The target is a plasmid stabilization system protein from Cyanophyceae.

Target sequence: MAFRVEISPSALTDAEEAFLYMQKDSSLNAEEWYNGLVNAILSLENLPNRCPLASESEEIGREIRQLIYKRYRILFSVSEEIVQVLRIRHTARDWLSSDEL

Starting nanobody, numbered sequentially along the chain: EVQLVESGGGLVQPGGSLRLSCAASGRIFRLLATAWYRQAPGKGRELVAGISRNGNTDYADSVKGRFTISRDNAKNTLYLQMNSLRPEDTAVYYCVADRGGRITIDDTDPDAIDYWGQGTLVTVSS

This is the structural model for those sequences.
Amino acid sequence: MAFRVEISPSALTDAEEAFLYMQKDSSLNAEEWYNGLVNAILSLENLPNRCPLASESEEIGREIRQLIYKRYRILFSVSEEIVQVLRIRHTARDWLSSDEL
Amino acid sequence: EVQLVESGGGLVQPGGSLRLSCAASGRIFRLLATAWYRQAPGKGRELVAGISRNGNTDYADSVKGRFTISRDNAKNTLYLQMNSLRPEDTAVYYCVADRGGRITIDDTDPDAIDYWGQGTLVTVSS
């Protein structure tokens, strides 16, 4: 069963900011990273529950899953037939707090 | 931020063809569902054709078989090929995009669309 993947405004901003940050070093690397990010996000249409719960889930009180892509965490929730991509956060950053959702 | 800029509109005789283009800024274009809306003089905005981020298409009954929506993710560009144009197709055509991943005839509300272009006028007149 394929899920509908919806992208939150915060996640869109996260993706654009990450791209622009990487572009400062190399436009080619930023483009390649971005194309892979898009493919990783689209992969969540199938079997999104394969991805483990993020460490923040217990503290926030929500089932938040993560998919790791090239040092970034794609943070999402699953309900019914919908995947909500919530944030895209570098692995070196602190755990997400509830007010960041 | 996504910005959408349409081009390719103009004056054409009935039975003619036009190809509309929509250039999207920003790298998130591939993550969005996209569509063409139109607004005829004195009428509301109506969905013409939609294409999901995965390439699934949907068309208004009035344009099926005549119009083809497509997109080129490498160029961040959405297209509408309009064939066999009729006077009833006269309208301002808008490129739109949405974070929800699809825009379909049964599941559309113009007020819920996230991003709108400025529009391009198509006039079909003999």

All structures and effects on binding described here come from computed models of the complex, not from measurements.

What does Leu32Tyr, in the binder's CDR1 loop, do to the starting design?

Result: The mutation is predicted to be damaging. Leu32 has no stable contact with the target, and with tyrosine the binder cannot be placed reliably, so no lost contact explains the decline. The starting design remains the baseline.

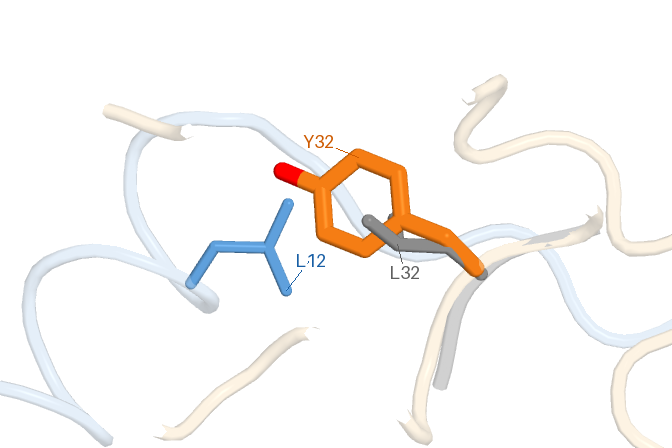
Leu32Tyr near target Leu12, with the old side chain gray, the new one orange and the target residue blue. Throughout, dashed lines are the polar contacts of just the one model drawn; a bond that most other predictions lack is treated as absent in the text.

How does a candidate with Arg30Ile in CDR1 fare?

Result: Predicted affinity is lower. Arg30 rests against target Val38 and hydrogen-bonds to target Asn39. Isoleucine gives no dependable complex, perhaps because it offers nothing polar to this partly polar helix face.

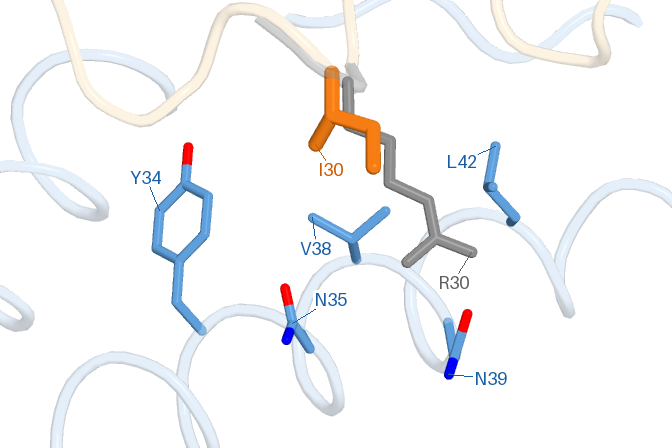
Arg30Ile beside target Tyr34, Asn35, Val38 and Asn39.

What follows from placing aromatic residues in CDR1 with Arg27Tyr/Leu31Phe?

Result: The pair is expected to hurt. Arg27 lies against target Phe19, forms a salt bridge with Glu31 and hydrogen-bonds through its backbone to Tyr34, while Leu31 contacts target Leu12 and Val38. The candidate's placement is uncertain, and either lost charge or added bulk could be responsible.

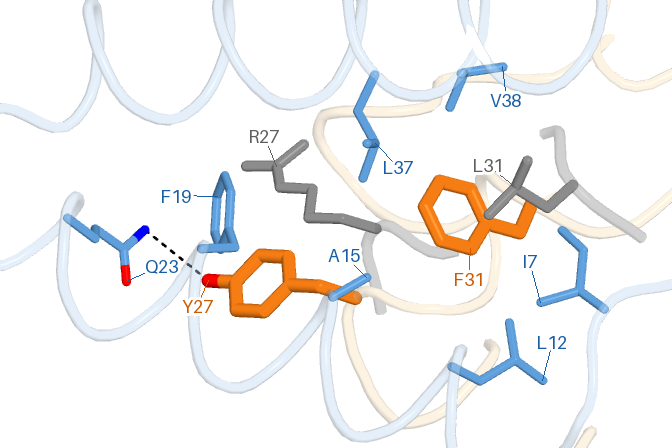
Arg27Tyr/Leu31Phe among target Leu12, Phe19 and Val38.

Does Arg102Leu, in CDR3, change the prediction?

Result: It is predicted to be tolerated, and the baseline stays. Arg102 sits near the like-charged target Arg4, whereas leucine makes no lasting contact. Binder Asp107 also loses its salbridge-forming contact with Arg4, which may cancel any relief from repulsion.

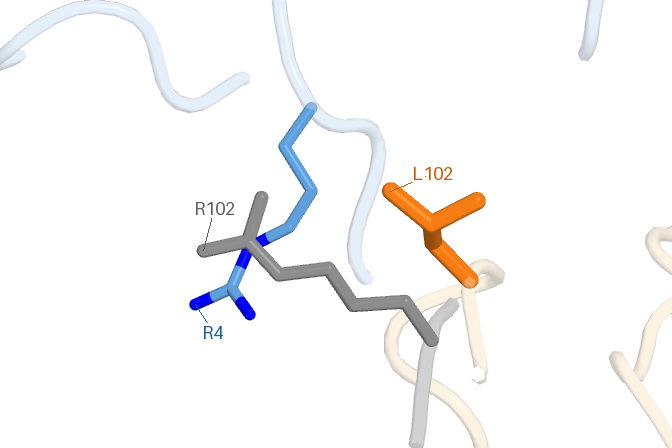
Arg102Leu next to target Arg4.

What is the effect of Arg99Tyr/Gly100Asp in CDR3?

Result: This candidate is less likely to bind, by the model. Arg99 pairs backbone to backbone with target Ile7, in a strand, and packs against Ile7, Pro9 and Leu12. Gly100 only grazes target Arg4, Val5 and Glu6. No convincing complex forms after the change, and the two mutations' effects cannot be separated.

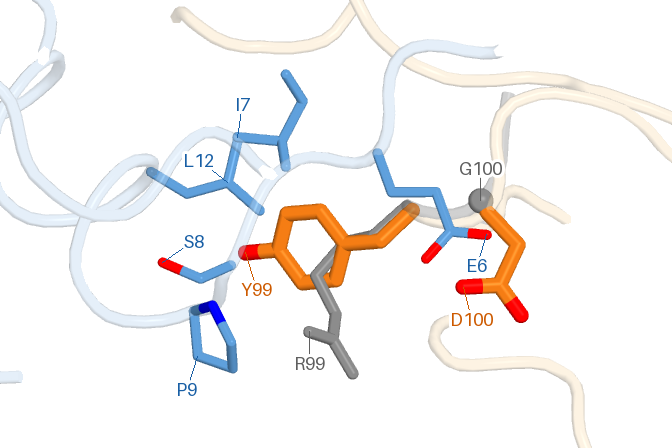
Arg99Tyr/Gly100Asp overlaid on the baseline pose, with target Glu6, Ile7, Pro9 and Leu12.

How does Ile113Leu, further along CDR3, compare with the baseline?

Result: Predicted affinity rises sharply, and this candidate becomes the baseline. Neither residue holds a contact with the target, so direct contacts do not explain the gain. The different branching might influence how the loop sits.

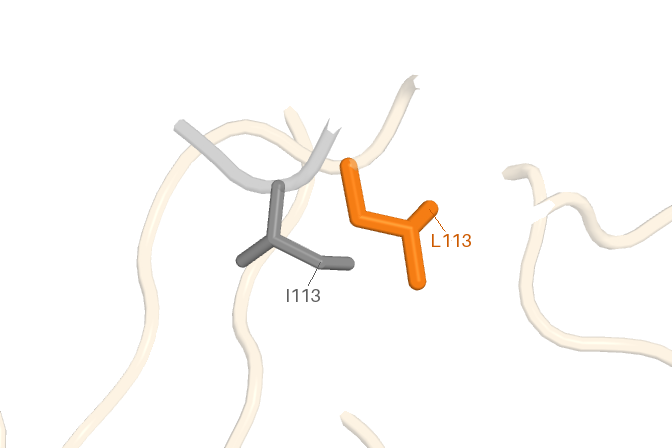
Ile113Leu, with no target residue close enough to draw.

With Leu113 carried forward, what does Arg30Lys do?

Result: Predicted affinity is essentially unchanged, so arginine stays. In this baseline, Arg30 forms a salt bridge with target Glu31, leans on Tyr34 and hydrogen-bonds to Asn35. Lysine keeps the Asn35 bond and contacts target Val38, although binder Arg27 loses its backbone bond to Tyr34. A long side chain with a polar tip may be enough here.

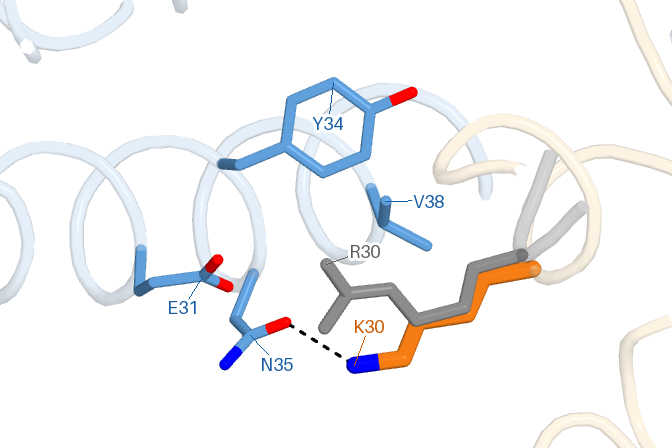
Arg30Lys facing target Glu31, Tyr34, Asn35 and Val38.

What happens when Arg99Gln puts a neutral amide in CDR3?

Result: It is predicted to be severely damaging. Arg99 hydrogen-bonds to the backbone of target Ile7 through both its backbone and its side chain, and lies across Ile7, Pro9 and Leu12. Glutamine leaves the binder without a trustworthy position, suggesting that arginine's reach or guanidinium group matters.

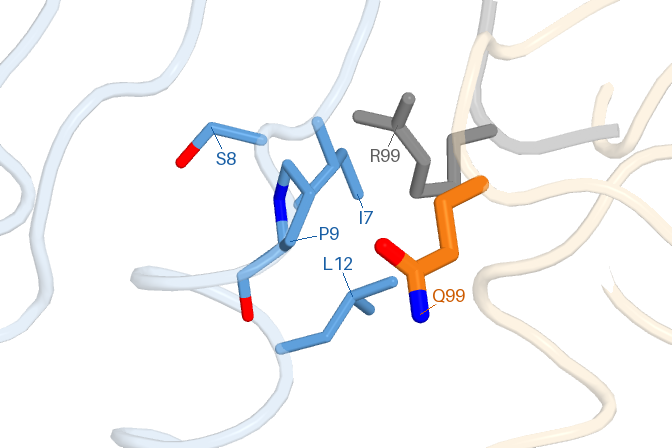
Arg99Gln beside target Ile7, Ser8, Pro9 and Leu12.

How does the charge reversal Arg102Glu fare?

Result: Predicted affinity falls steeply. Glutamate could in principle turn the repulsion from target Arg4 into attraction, yet no reliable complex emerges. The baseline contacts do not account for this.

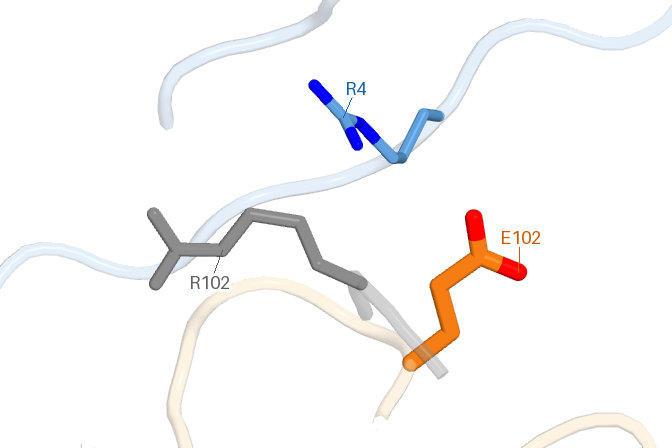
Arg102Glu near target Arg4.

What do the adjacent leucines of Gly101Leu/Arg102Leu do?

Result: They are expected to hurt badly. Gly101 brushes target Arg4, with Arg102 close by, and the candidate has no well-defined placement. Arg102Leu alone is tolerated in the starting design, so suspicion falls on replacing the small, flexible glycine, though that mutation is not tested by itself.

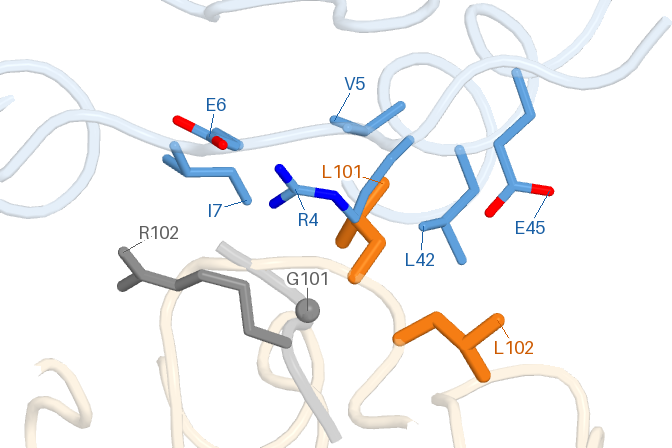
Gly101Leu/Arg102Leu overlaid on the baseline pose, with target Arg4, Val5, Glu6 and Ile7.

How does the model respond to Arg27Ile in CDR1?

Result: The candidate is far less likely to bind, by the model. Arg27 stretches along target Phe19 and Tyr34, its backbone bonded to Tyr34. With isoleucine the complex is unresolved, possibly because a short, branched, uncharged side chain engages those rings poorly.

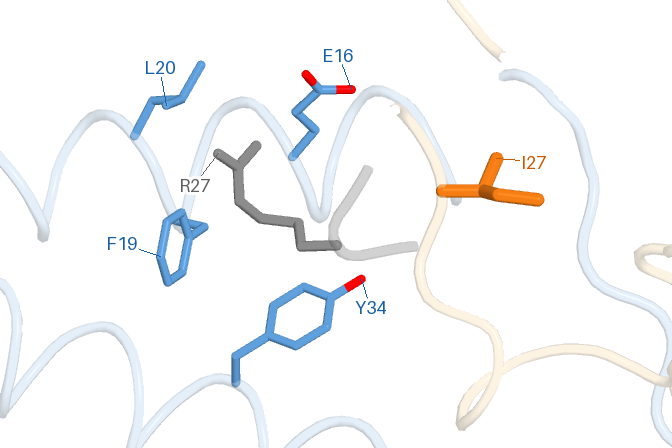
Arg27Ile overlaid on the baseline pose, with target Glu16, Phe19, Leu20 and Tyr34.

What comes of Gly100Glu in CDR3?

Result: Predicted affinity is much lower. In this baseline, the Gly100 backbone hydrogen-bonds to target Arg4. Glutamate yields no credible arrangement despite that nearby positive charge, so the loop may need glycine's small size or backbone freedom.

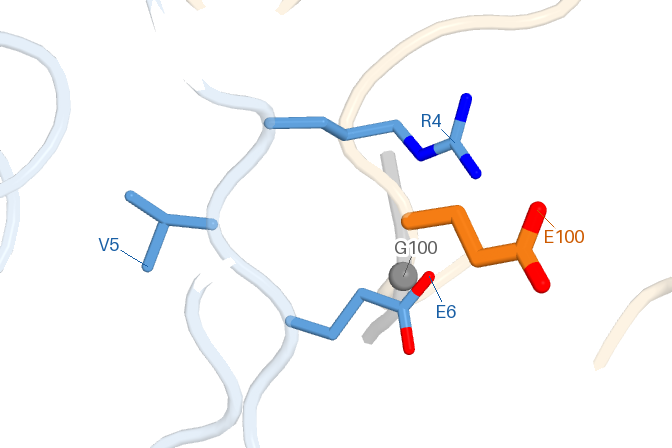
Gly100Glu alongside target Arg4, Val5 and Glu6.

What does Asn54Ser do in CDR2?

Result: The mutation is predicted to be tolerated, but it is not kept. Asn54 hydrogen-bonds to target Glu45, while serine only skims Leu42 and Glu45. Binder Arg27 gains contact with target Glu16, so the lost bond is probably either minor or offset.

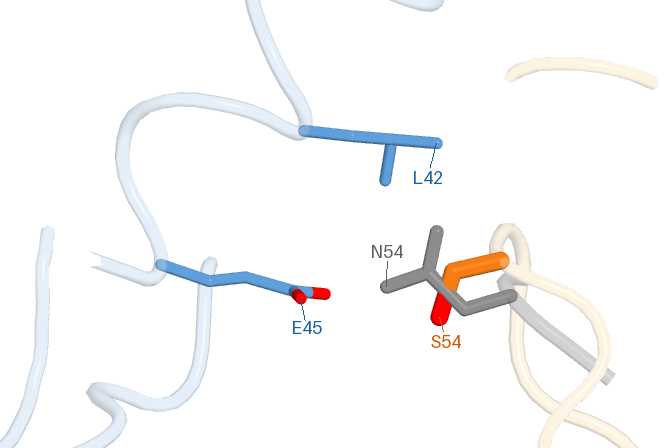
Asn54Ser near target Leu42 and Glu45.

How does Arg30Asn/Leu31Ile in CDR1 compare with the baseline?

Result: Predicted affinity falls a long way. Arg30 engages target Glu31, Tyr34 and Asn35, and Leu31 nestles among target Ile7, Leu12 and Val38. The candidate cannot be positioned with confidence. Shorter reach at position 30, altered branching at 31, or both could be the cause.

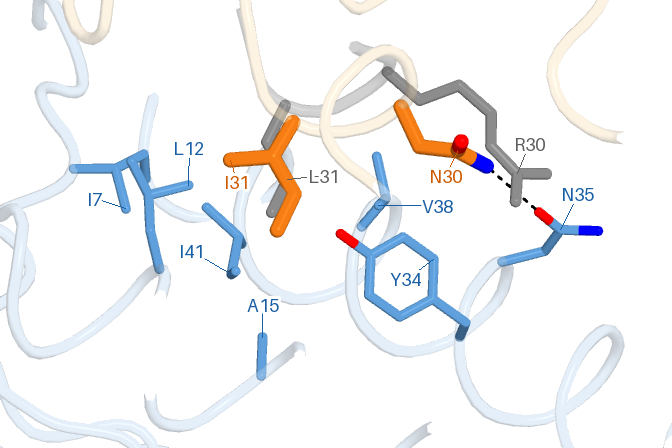
Arg30Asn/Leu31Ile among target Ile7, Leu12, Tyr34, Asn35 and Val38.

What does Asn54Arg do in CDR2?

Result: It is predicted to be advantageous and joins Leu113 in the baseline. The hydrogen bond to target Glu45 becomes a salt bridge, and arginine also packs against target Leu42 and bonds to its backbone. Binder Leu31 gains contact with target Tyr34, while Gly100 loses its bond to target Arg4. Length and positive charge appear to suit this acidic spot on the helix.

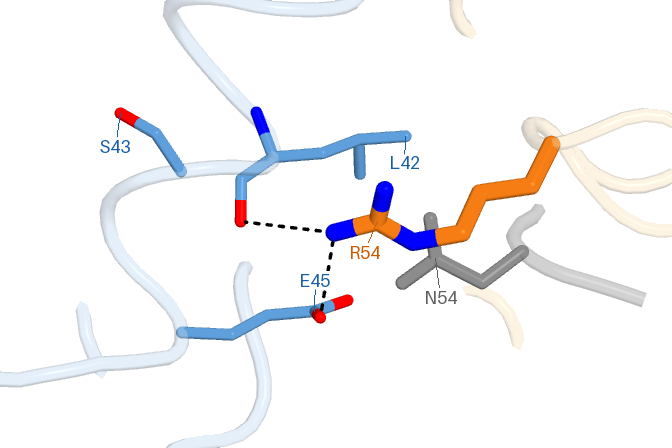
Asn54Arg near target Leu42, Ser43 and Glu45.

What is the effect of Phe29Ile/Arg30Gln in CDR1?

Result: The pair is expected to help, and both mutations enter the baseline. Position 29 has no persistent target contact before or after. Gln30 does what Arg30 does in the preceding baseline, touching target Tyr34 and Val38 and hydrogen-bonding to Asn35. Binder Arg27 gains packing against Tyr34, which hints at a loop adjustment, but neither mutation can be credited alone.

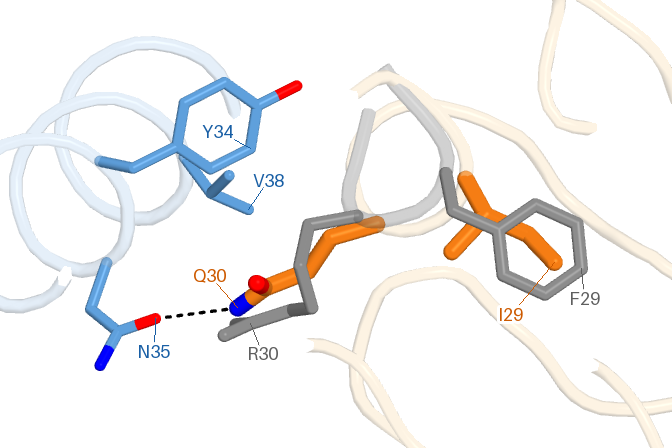
Phe29Ile/Arg30Gln with target Tyr34, Asn35 and Val38.

How does a candidate with Arg53Asp in CDR2 fare?

Result: By the model, it is much less likely to bind. Arg53 hydrogen-bonds to the backbone of target Val5 and rests on Leu42. Aspartate gives no dependable complex, plausibly because it is short, cannot donate that bond and brings negative charge toward target Glu45.

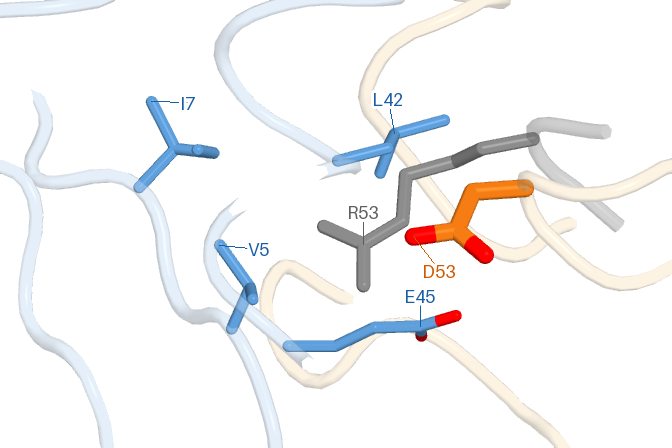
Arg53Asp among target Val5, Ile7, Leu42 and Glu45.

What happens with Arg99Asn in CDR3?

Result: Predicted affinity is far lower, and the baseline stands. Asparagine keeps the backbone pairing and packing with target Ile7. It loses arginine's side-chain bond to the Ile7 backbone, its contacts with target Pro9 and Leu12, and the salt bridge with target Glu6 present in this baseline. Backbone pairing alone therefore seems insufficient.

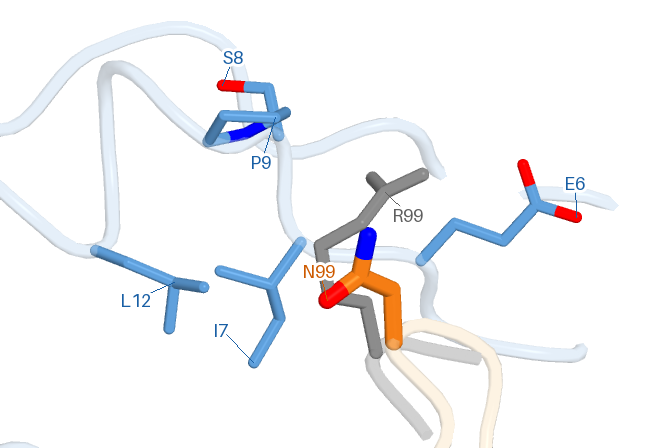
Arg99Asn beside target Glu6, Ile7, Pro9 and Leu12.

The best design overall carries Phe29Ile/Arg30Gln/Asn54Arg/Ile113Leu. Its interface is modelled with confidence, and its predicted affinity is far higher than that of the starting design.

Final sequence: EVQLVESGGGLVQPGGSLRLSCAASGRIIQLLATAWYRQAPGKGRELVAGISRRGNTDYADSVKGRFTISRDNAKNTLYLQMNSLRPEDTAVYYCVADRGGRITIDDTDPDALDYWGQGTLVTVSS

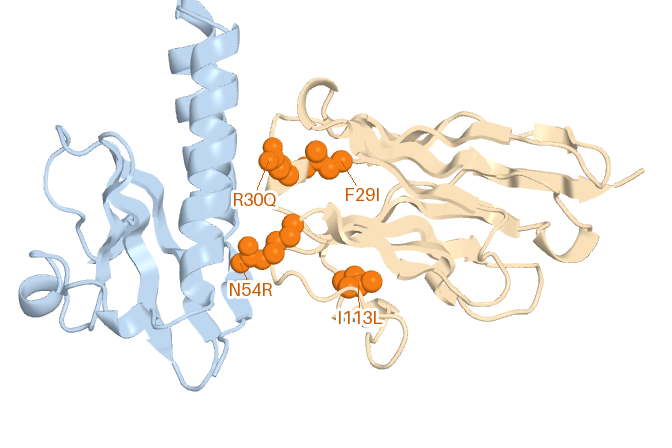
The final complex, with the target pale blue, the binder pale orange and the side chains that differ from the start as orange spheres.

Against this target, the predictions favor a binder that engages both the Arg4 to Ile7 strand and the neighboring helices. In CDR3, they favor Arg99, which pairs with target Ile7 and reaches Glu6, Pro9 and Leu12. In CDR2, they favor long, positive side chains: Arg53 against target Val5 and Leu42, and Arg54 against Leu42 and Glu45.

In CDR1, they favor Arg27 across target Phe19, Glu31 and Tyr34, and aliphatic residues at 28, 31 and 32 around target Leu12. Binder position 30 appears to need a long, polar side chain that can bond to target Asn35, with arginine and lysine comparable and glutamine favored in combination with Ile29. Leu113 is strongly preferred to isoleucine despite having no steady target contact.

The predictions argue against shortening Arg99, placing isoleucine at 27 or 30, placing tyrosine at 32, or introducing acidic residues at 53, 100 or 102, even near target Arg4. They also support keeping Gly100 and, less certainly because they change only in paired mutations, Leu31 and Gly101.